# Mutating a minibinder against a PIN domain-containing protein

Target sequence: MTTYIFDACALIIFLQQEEGFEKAVEILQNPNNIVLMHAVTVGEVYYDALKKSEKYAELVLSNMEELPIIVRWDIDKQLLEIIGKYKVKFKMSYADSYVLAMAEINNAMVVSTDHHEFDAVEKNTELQFFWLR

Starting binder sequence: MEKLKPDLKDFTKEDVRAIYEEYKSANSDDPSESIFELMSFIRKALKKSGKDVSNRDAIRKLIRILFSFLKE

Predicted complex (target, then binder):
Amino acid sequence: MTTYIFDACALIIFLQQEEGFEKAVEILQNPNNIVLMHAVTVGEVYYDALKKSEKYAELVLSNMEELPIIVRWDIDKQLLEIIGKYKVKFKMSYADSYVLAMAEINNAMVVSTDHHEFDAVEKNTELQFFWLR
Amino acid sequence: MEKLKPDLKDFTKEDVRAIYEEYKSANSDDPSESIFELMSFIRKALKKSGKDVSNRDAIRKLIRILFSFLKE
């Protein structure tokens, strides 16, 4: 039983069938896997979709429940503290800090392609990563 | 009273293929094609025919089947 946190790029790869799609499908189709995303990360996917059209962005947001992904909408004090830790230590975007905080709290692997942001995290923390490419 | 099996039936790969081919026929070369649009269309059609599409295992099965078609 493995818990995964999808980065925004991971969900986009699945939705658009980009390079890495097969690995994303392998994670999503396995009933022994738990896949989580924070709503802030879904918001990044929504924002990216808005660049294409309002219609596509609405489709993304209204159909998240059609995916085997559990979306967490809550922010508590613990989450804020861990987010802040990653934000400051690695000087990364606030949204990426949610991904790392979610992974820490849930003892989960981060699913991503963003080596530029996350390679230093992988080397300098105990967080684990599943790279789609 | 029908909590567990209120006439909802499992769908098969052939159920999905029939619907997938219908979708492709009706939406050939649609530039806005995404996995959401395809999955939403198929789940609606399956539900209409009395199939169970509401739980996570059914969604995972659908993803597995669709992936096999996309690899063809």

All structures here are predicted, and every binding outcome is computed from them rather than measured.

1. The first design carries F36A+F67Y, in the binder's second and third helices. The starting binder has no reliable placement on the target, so neither phenylalanine has known contacts. The mutant is predicted to engage the target far more tightly and becomes the running best. Ala36 rests against target Leu59 and makes a backbone hydrogen bond to target Asn63, while Tyr67 lies against target Phe21, Glu22 and Val25. A smaller residue at 36 may let the helix approach, and tyrosine may suit a partly polar patch, but their contributions cannot be separated.

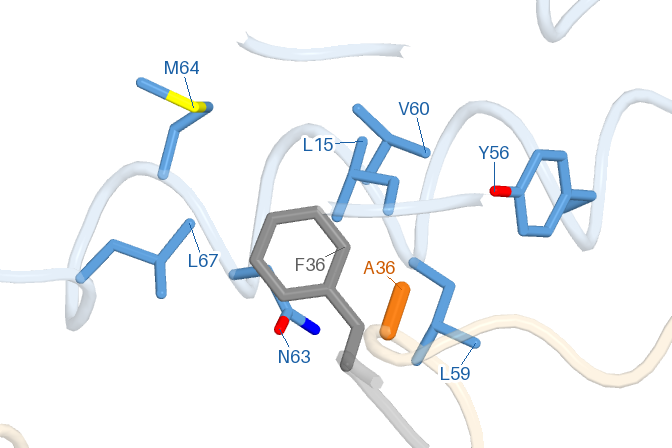
F36A beside target Leu15, Leu59 and Asn63, with the old side chain gray, the new one orange and target residues blue, as in all close-ups. The close-ups each come from a single predicted structure, whose polar contacts are dashed; the description keeps to bonds found in a majority of the models.

2. S34A changes a binder loop serine that touches and hydrogen-bonds to target Tyr56. The variant loses much of its predicted affinity and is discarded. Ala34 finds no lasting partner, and binder Ile35 loses target Phe14 and Leu15, although binder Asp30 gains a salt bridge with target Lys52. The hydroxyl probably helps position the loop and adjoining helix in this design.

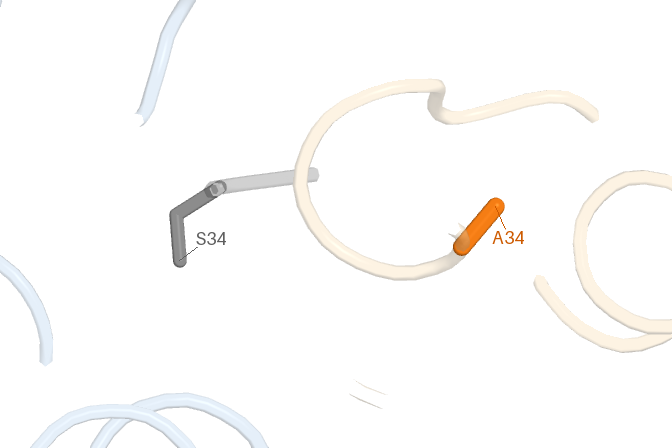
S34A, with the old binder laid onto the new pose and no target residue near enough to draw.

3. R43E+R60E reverses two binder charges. Arg43 forms a salt bridge with target Glu66, and Arg60 lies along target Gln29, Pro31 and Pro68. Modeling suggests that the pair greatly loosens binding, and it is dropped. No dependable pose emerges. Repulsion between Glu43 and target Glu66 is plausible, as is lost packing at 60.

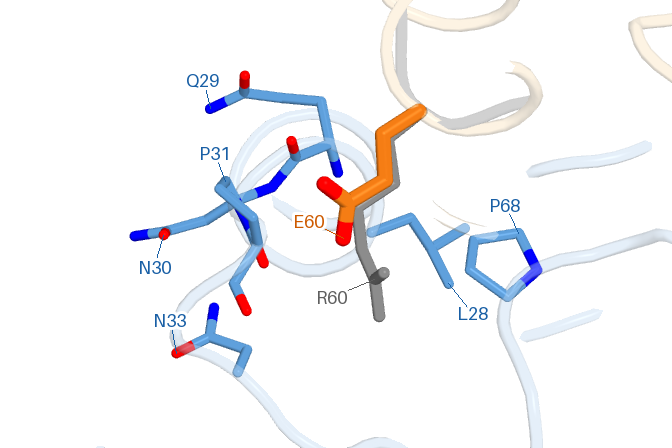
R60E near target Gln29, Pro31 and Pro68, with the variant laid onto the earlier pose.

4. E37F+Y67T alters binder Glu37, which touches target Leu59, and Tyr67, which covers target Phe21, Glu22 and Val25. The variant is expected to fall short of the running best and is not kept. Phe37 adds contact with target Tyr56, but Thr67 no longer reaches Glu22. A short side chain may cover that patch poorly, though either mutation could be responsible.

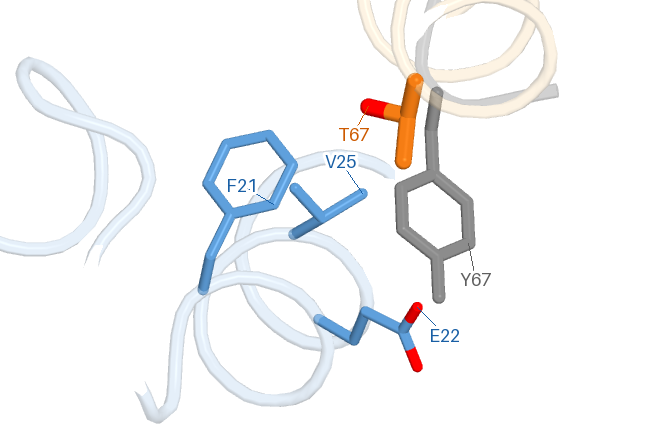
Y67T beside target Phe21, Glu22 and Val25.

5. S32T+R60N changes binder Ser32, a loop residue with no persistent target contact, and Arg60, which meets target Gln29, Pro31 and Pro68. The predicted consequence is severely weakened binding, so neither mutation stays. The binder cannot be placed with confidence. Asparagine may be too short to replace arginine's packing, although an effect of threonine on the loop is also possible.

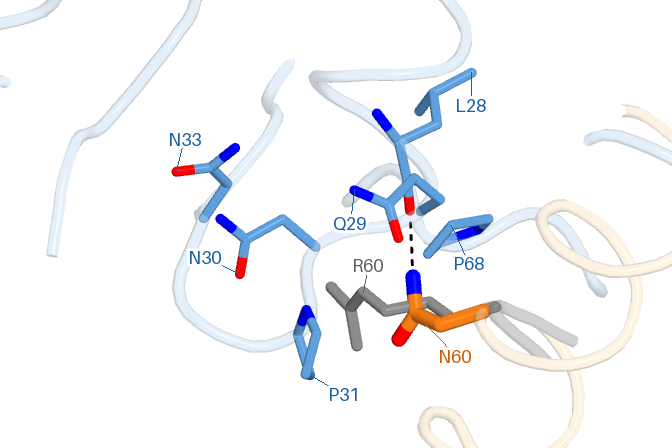
R60N near target Gln29, Pro31 and Pro68.

6. Consider R43W+D57S, which replaces the binder arginine paired with target Glu66 and an aspartate that only grazes target Pro31. The pair markedly worsens predicted binding and is set aside. Trp43 still touches Glu66, with a hydrogen bond replacing the salt bridge, and Ser57 has no regular partner. Binder Ile59 gains target Pro68, while binder Ser34 loses its hydrogen bond to target Tyr56. The bulky ring may shift the binder, or the aspartate may matter more than its contacts suggest.

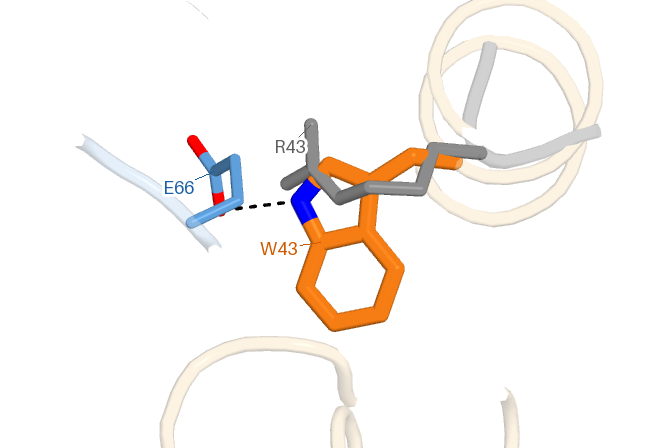
R43W beside target Glu66.

7. R60K+Y67F makes conservative changes to binder Arg60, on target Gln29, Pro31 and Pro68, and Tyr67, on target Phe21, Glu22 and Val25. This binder is predicted to engage the target far less tightly than the running best, which stands. Lys60 retains only Pro68, and Phe67 moves to target Phe14, Leu28, Gln29, Leu67 and Pro68. The third helix apparently sits differently, suggesting that charge and aromaticity alone do not hold it in place.

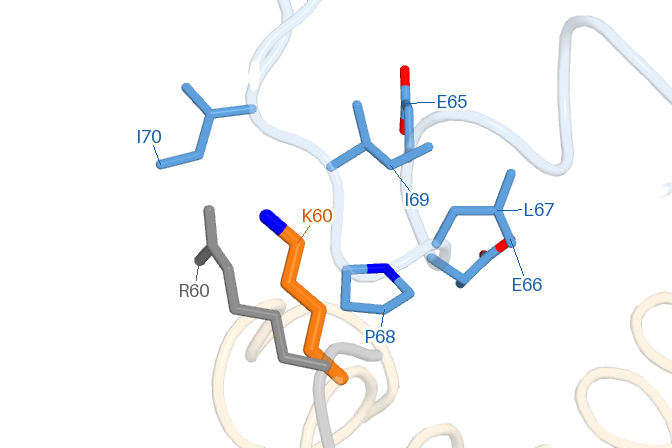
R60K near target Glu66, Leu67 and Pro68, with the old binder laid onto the new pose.

8. S32G+A36F changes binder Ser32, which lacks a steady partner, and restores phenylalanine where Ala36 meets target Leu59 and Asn63. Predicted affinity drops steeply, and both mutations are discarded. Phe36 touches target Leu15, Leu59, Val60, Asn63 and Leu67, but binder Ile35 and Leu70 both lose target Gln17. Despite its wider contacts, the ring may prop the binder away; glycine could also make the loop too flexible.

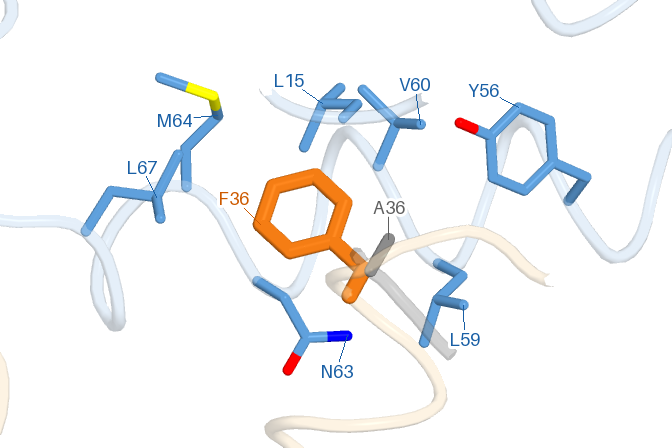
A36F among target Leu15, Leu59, Val60, Asn63 and Leu67.

9. I35F enlarges a second-helix binder residue that touches target Phe14, Leu15, Gln17 and Phe21 and shares a backbone hydrogen bond with Leu15. The modeled complex suggests tighter binding, and this design becomes the running best. Phe35 keeps that bond and its packing against Phe14, Gln17 and Phe21. Binder Ala36 takes over the packing on Leu15 and adds a backbone hydrogen bond to it. Aromatic packing and better seating of the helix probably outweigh the loss of binder Ser34's contact with target Tyr56 and binder Leu70's with Gln17.

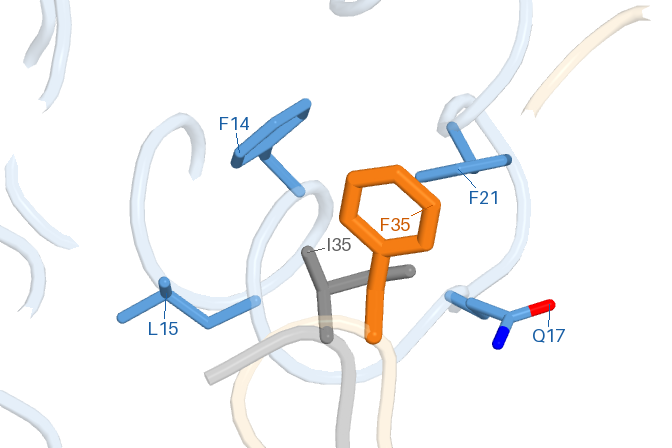
I35F among target Phe14, Leu15, Gln17 and Phe21.

10. A36V+L70H alters binder Ala36, nestled against target Leu15 and Leu59, and Leu70, which touches target Phe21. The variant is expected to fall well short of the running best and is dropped. Val36 adds target Tyr56 and Asn63 to its packing, while His70 trades Phe21 for a hydrogen bond to target Gln17. Branched valine may crowd a close approach, or the lost hydrophobic contact at 70 may be costly.

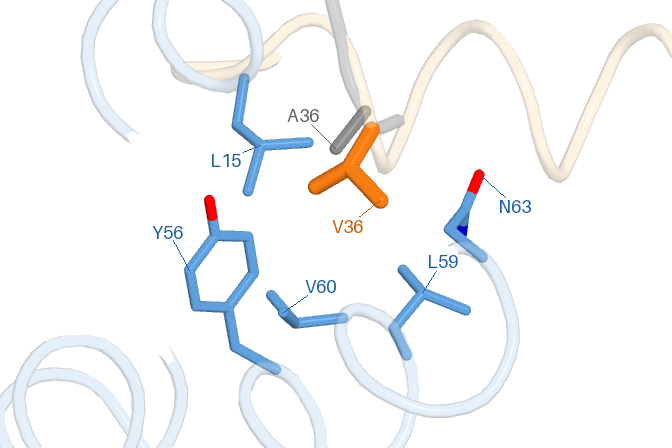
A36V beside target Leu15, Tyr56, Leu59 and Asn63.

11. D57F replaces the binder's third-helix aspartate that brushes target Pro31. The computed consequence is weakened binding, so Asp57 remains. Phe57 makes no consistent target contact, and the contacts do not explain the loss. An exposed ring may simply suit this peripheral position less well than a charged group.

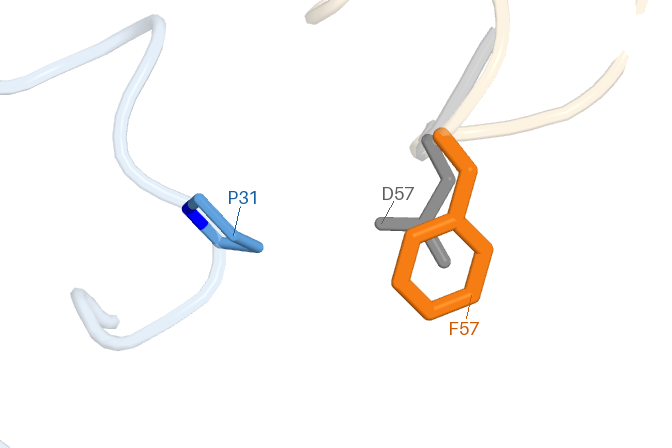
D57F near target Pro31.

12. Consider S40D+R64L. Binder Ser40 lightly touches target Leu59, while Arg64 lies against target Gln29 and hydrogen-bonds to it, including its backbone. The pair leaves predicted binding about the same, and the running best is retained. Asp40 rests on Leu59, and Leu64 touches Gln29 without hydrogen bonds. Binder Arg43 exchanges its salt bridge with target Glu66 for a hydrogen bond to target Ser62. The lost bonds seem either dispensable or compensated.

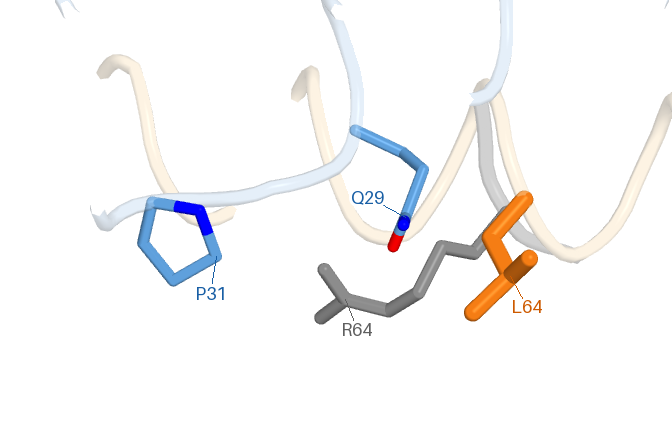
R64L beside target Gln29 and Pro31.

13. E37K+I63P changes binder Glu37, on target Leu59, and Ile63, which contacts target Phe14, Val25 and Pro68. The mutant is predicted to bind far less tightly and is abandoned. It has no trustworthy pose. Proline probably disrupts the third helix while removing a hydrophobic anchor, but the charge reversal at 37 may contribute.

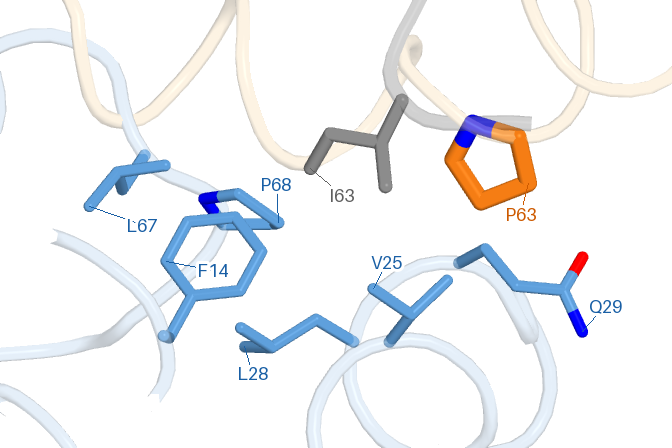
I63P near target Phe14, Val25 and Pro68, with the variant laid onto the earlier pose.

14. S40D now appears alone, replacing the binder serine that skims target Leu59. The variant roughly keeps its predicted affinity and is not carried forward. Asp40 settles against Leu59, and binder Arg43 again loses its salt bridge with target Glu66, so that bridge appears inessential. Comparison with design 12 also suggests that R64L has little effect.

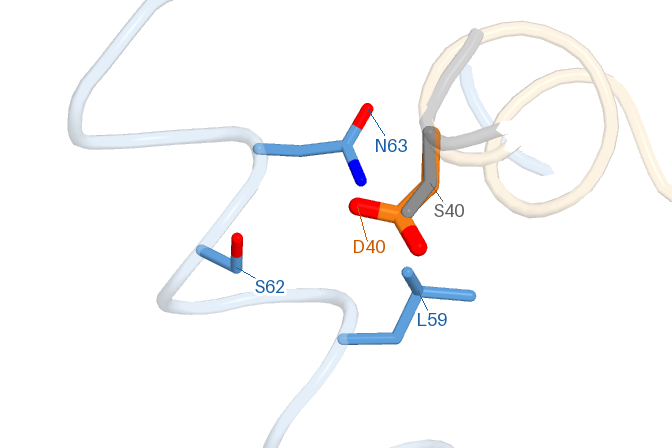
S40D beside target Leu59, Ser62 and Asn63.

15. R43N+I59K changes two binder residues that touch target Glu66: Arg43, which also forms the salt bridge, and Ile59. The modeled complex suggests that the pair tightens binding, making it the running best. Asn43 still touches Glu66. Lys59 extends along target Glu66, Leu67 and Pro68 and hydrogen-bonds to the backbone of target Glu65. Binder Met39 gains Glu66, Arg56 reaches target Ile70, and Arg60 bonds to the backbone of target Asn33. Lysine's long, positively tipped chain plausibly suits this acidic helix end, although neither mutation is tested alone.

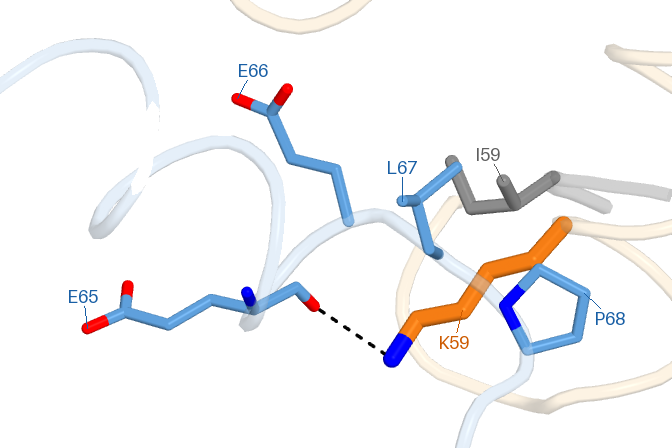
I59K beside target Glu65, Glu66, Leu67 and Pro68.

16. F35Y adds a hydroxyl to the binder ring that sits against target Phe14, Gln17 and Phe21. The variant is expected to fall short of the running best, so Phe35 stays. Tyr35 preserves those contacts and the backbone bond to target Leu15, and also packs against Leu15. No lost contact explains the result; the hydroxyl may be partly buried without a hydrogen-bond partner.

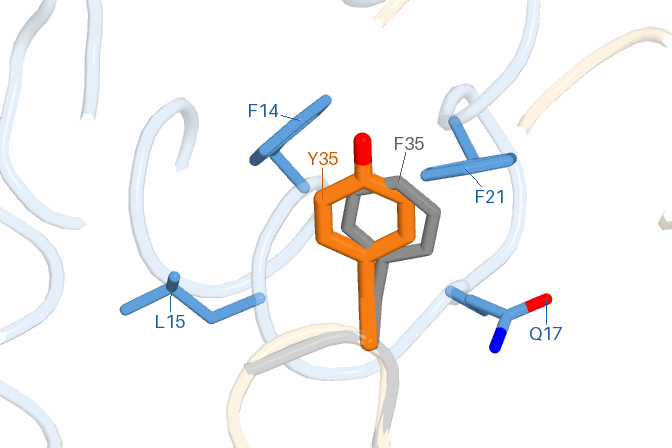
F35Y among target Phe14, Leu15, Gln17 and Phe21.

The best design overall is design 15, which combines I35F+F36A+R43N+I59K+F67Y. It has a confidently modeled interface and is predicted to bind far better than the starting binder.

Final binder sequence: MEKLKPDLKDFTKEDVRAIYEEYKSANSDDPSESFAELMSFINKALKKSGKDVSNRDAKRKLIRILYSFLKE

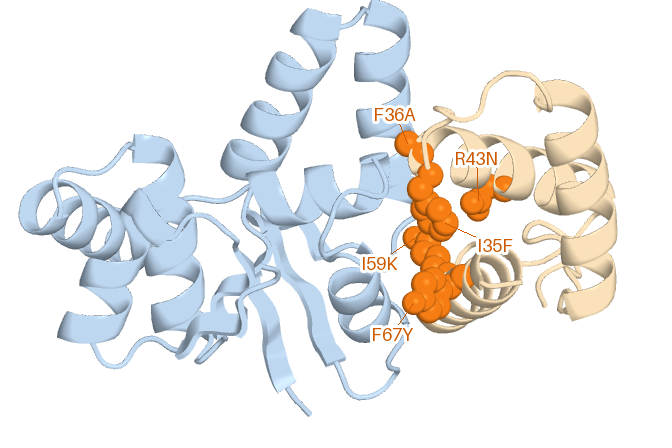
The final complex, with the target pale blue, the binder pale orange and side chains that differ from the start as orange spheres.

The predictions favor an interface carried by the binder's second and third helices. On the second, the clearest preference is phenylalanine at 35, over isoleucine or tyrosine, against target Phe14 and Phe21. Small Ala36 accompanies it, with its backbone bonded to target Leu15. On the third, the favored design sets hydrophobic Ile63 against target Phe14 and Pro68, Tyr67 across target Phe21, Glu22 and Val25, and Leu70 against Phe21. Long, basic side chains line the adjoining surface: Lys59 by target Glu65 and Glu66, and Arg60 by target Gln29, Pro31 and Asn33. Binder positions 40 and 64 tolerate the changes tried, and the salt bridge from 43 is dispensable.

Single mutations argue against alanine at binder position 34, tyrosine at 35 and phenylalanine at 57. Less certainly, because the evidence comes from paired mutations, the predictions disfavor enlarging Ala36, replacing Arg60 or Tyr67, and putting proline in the third helix.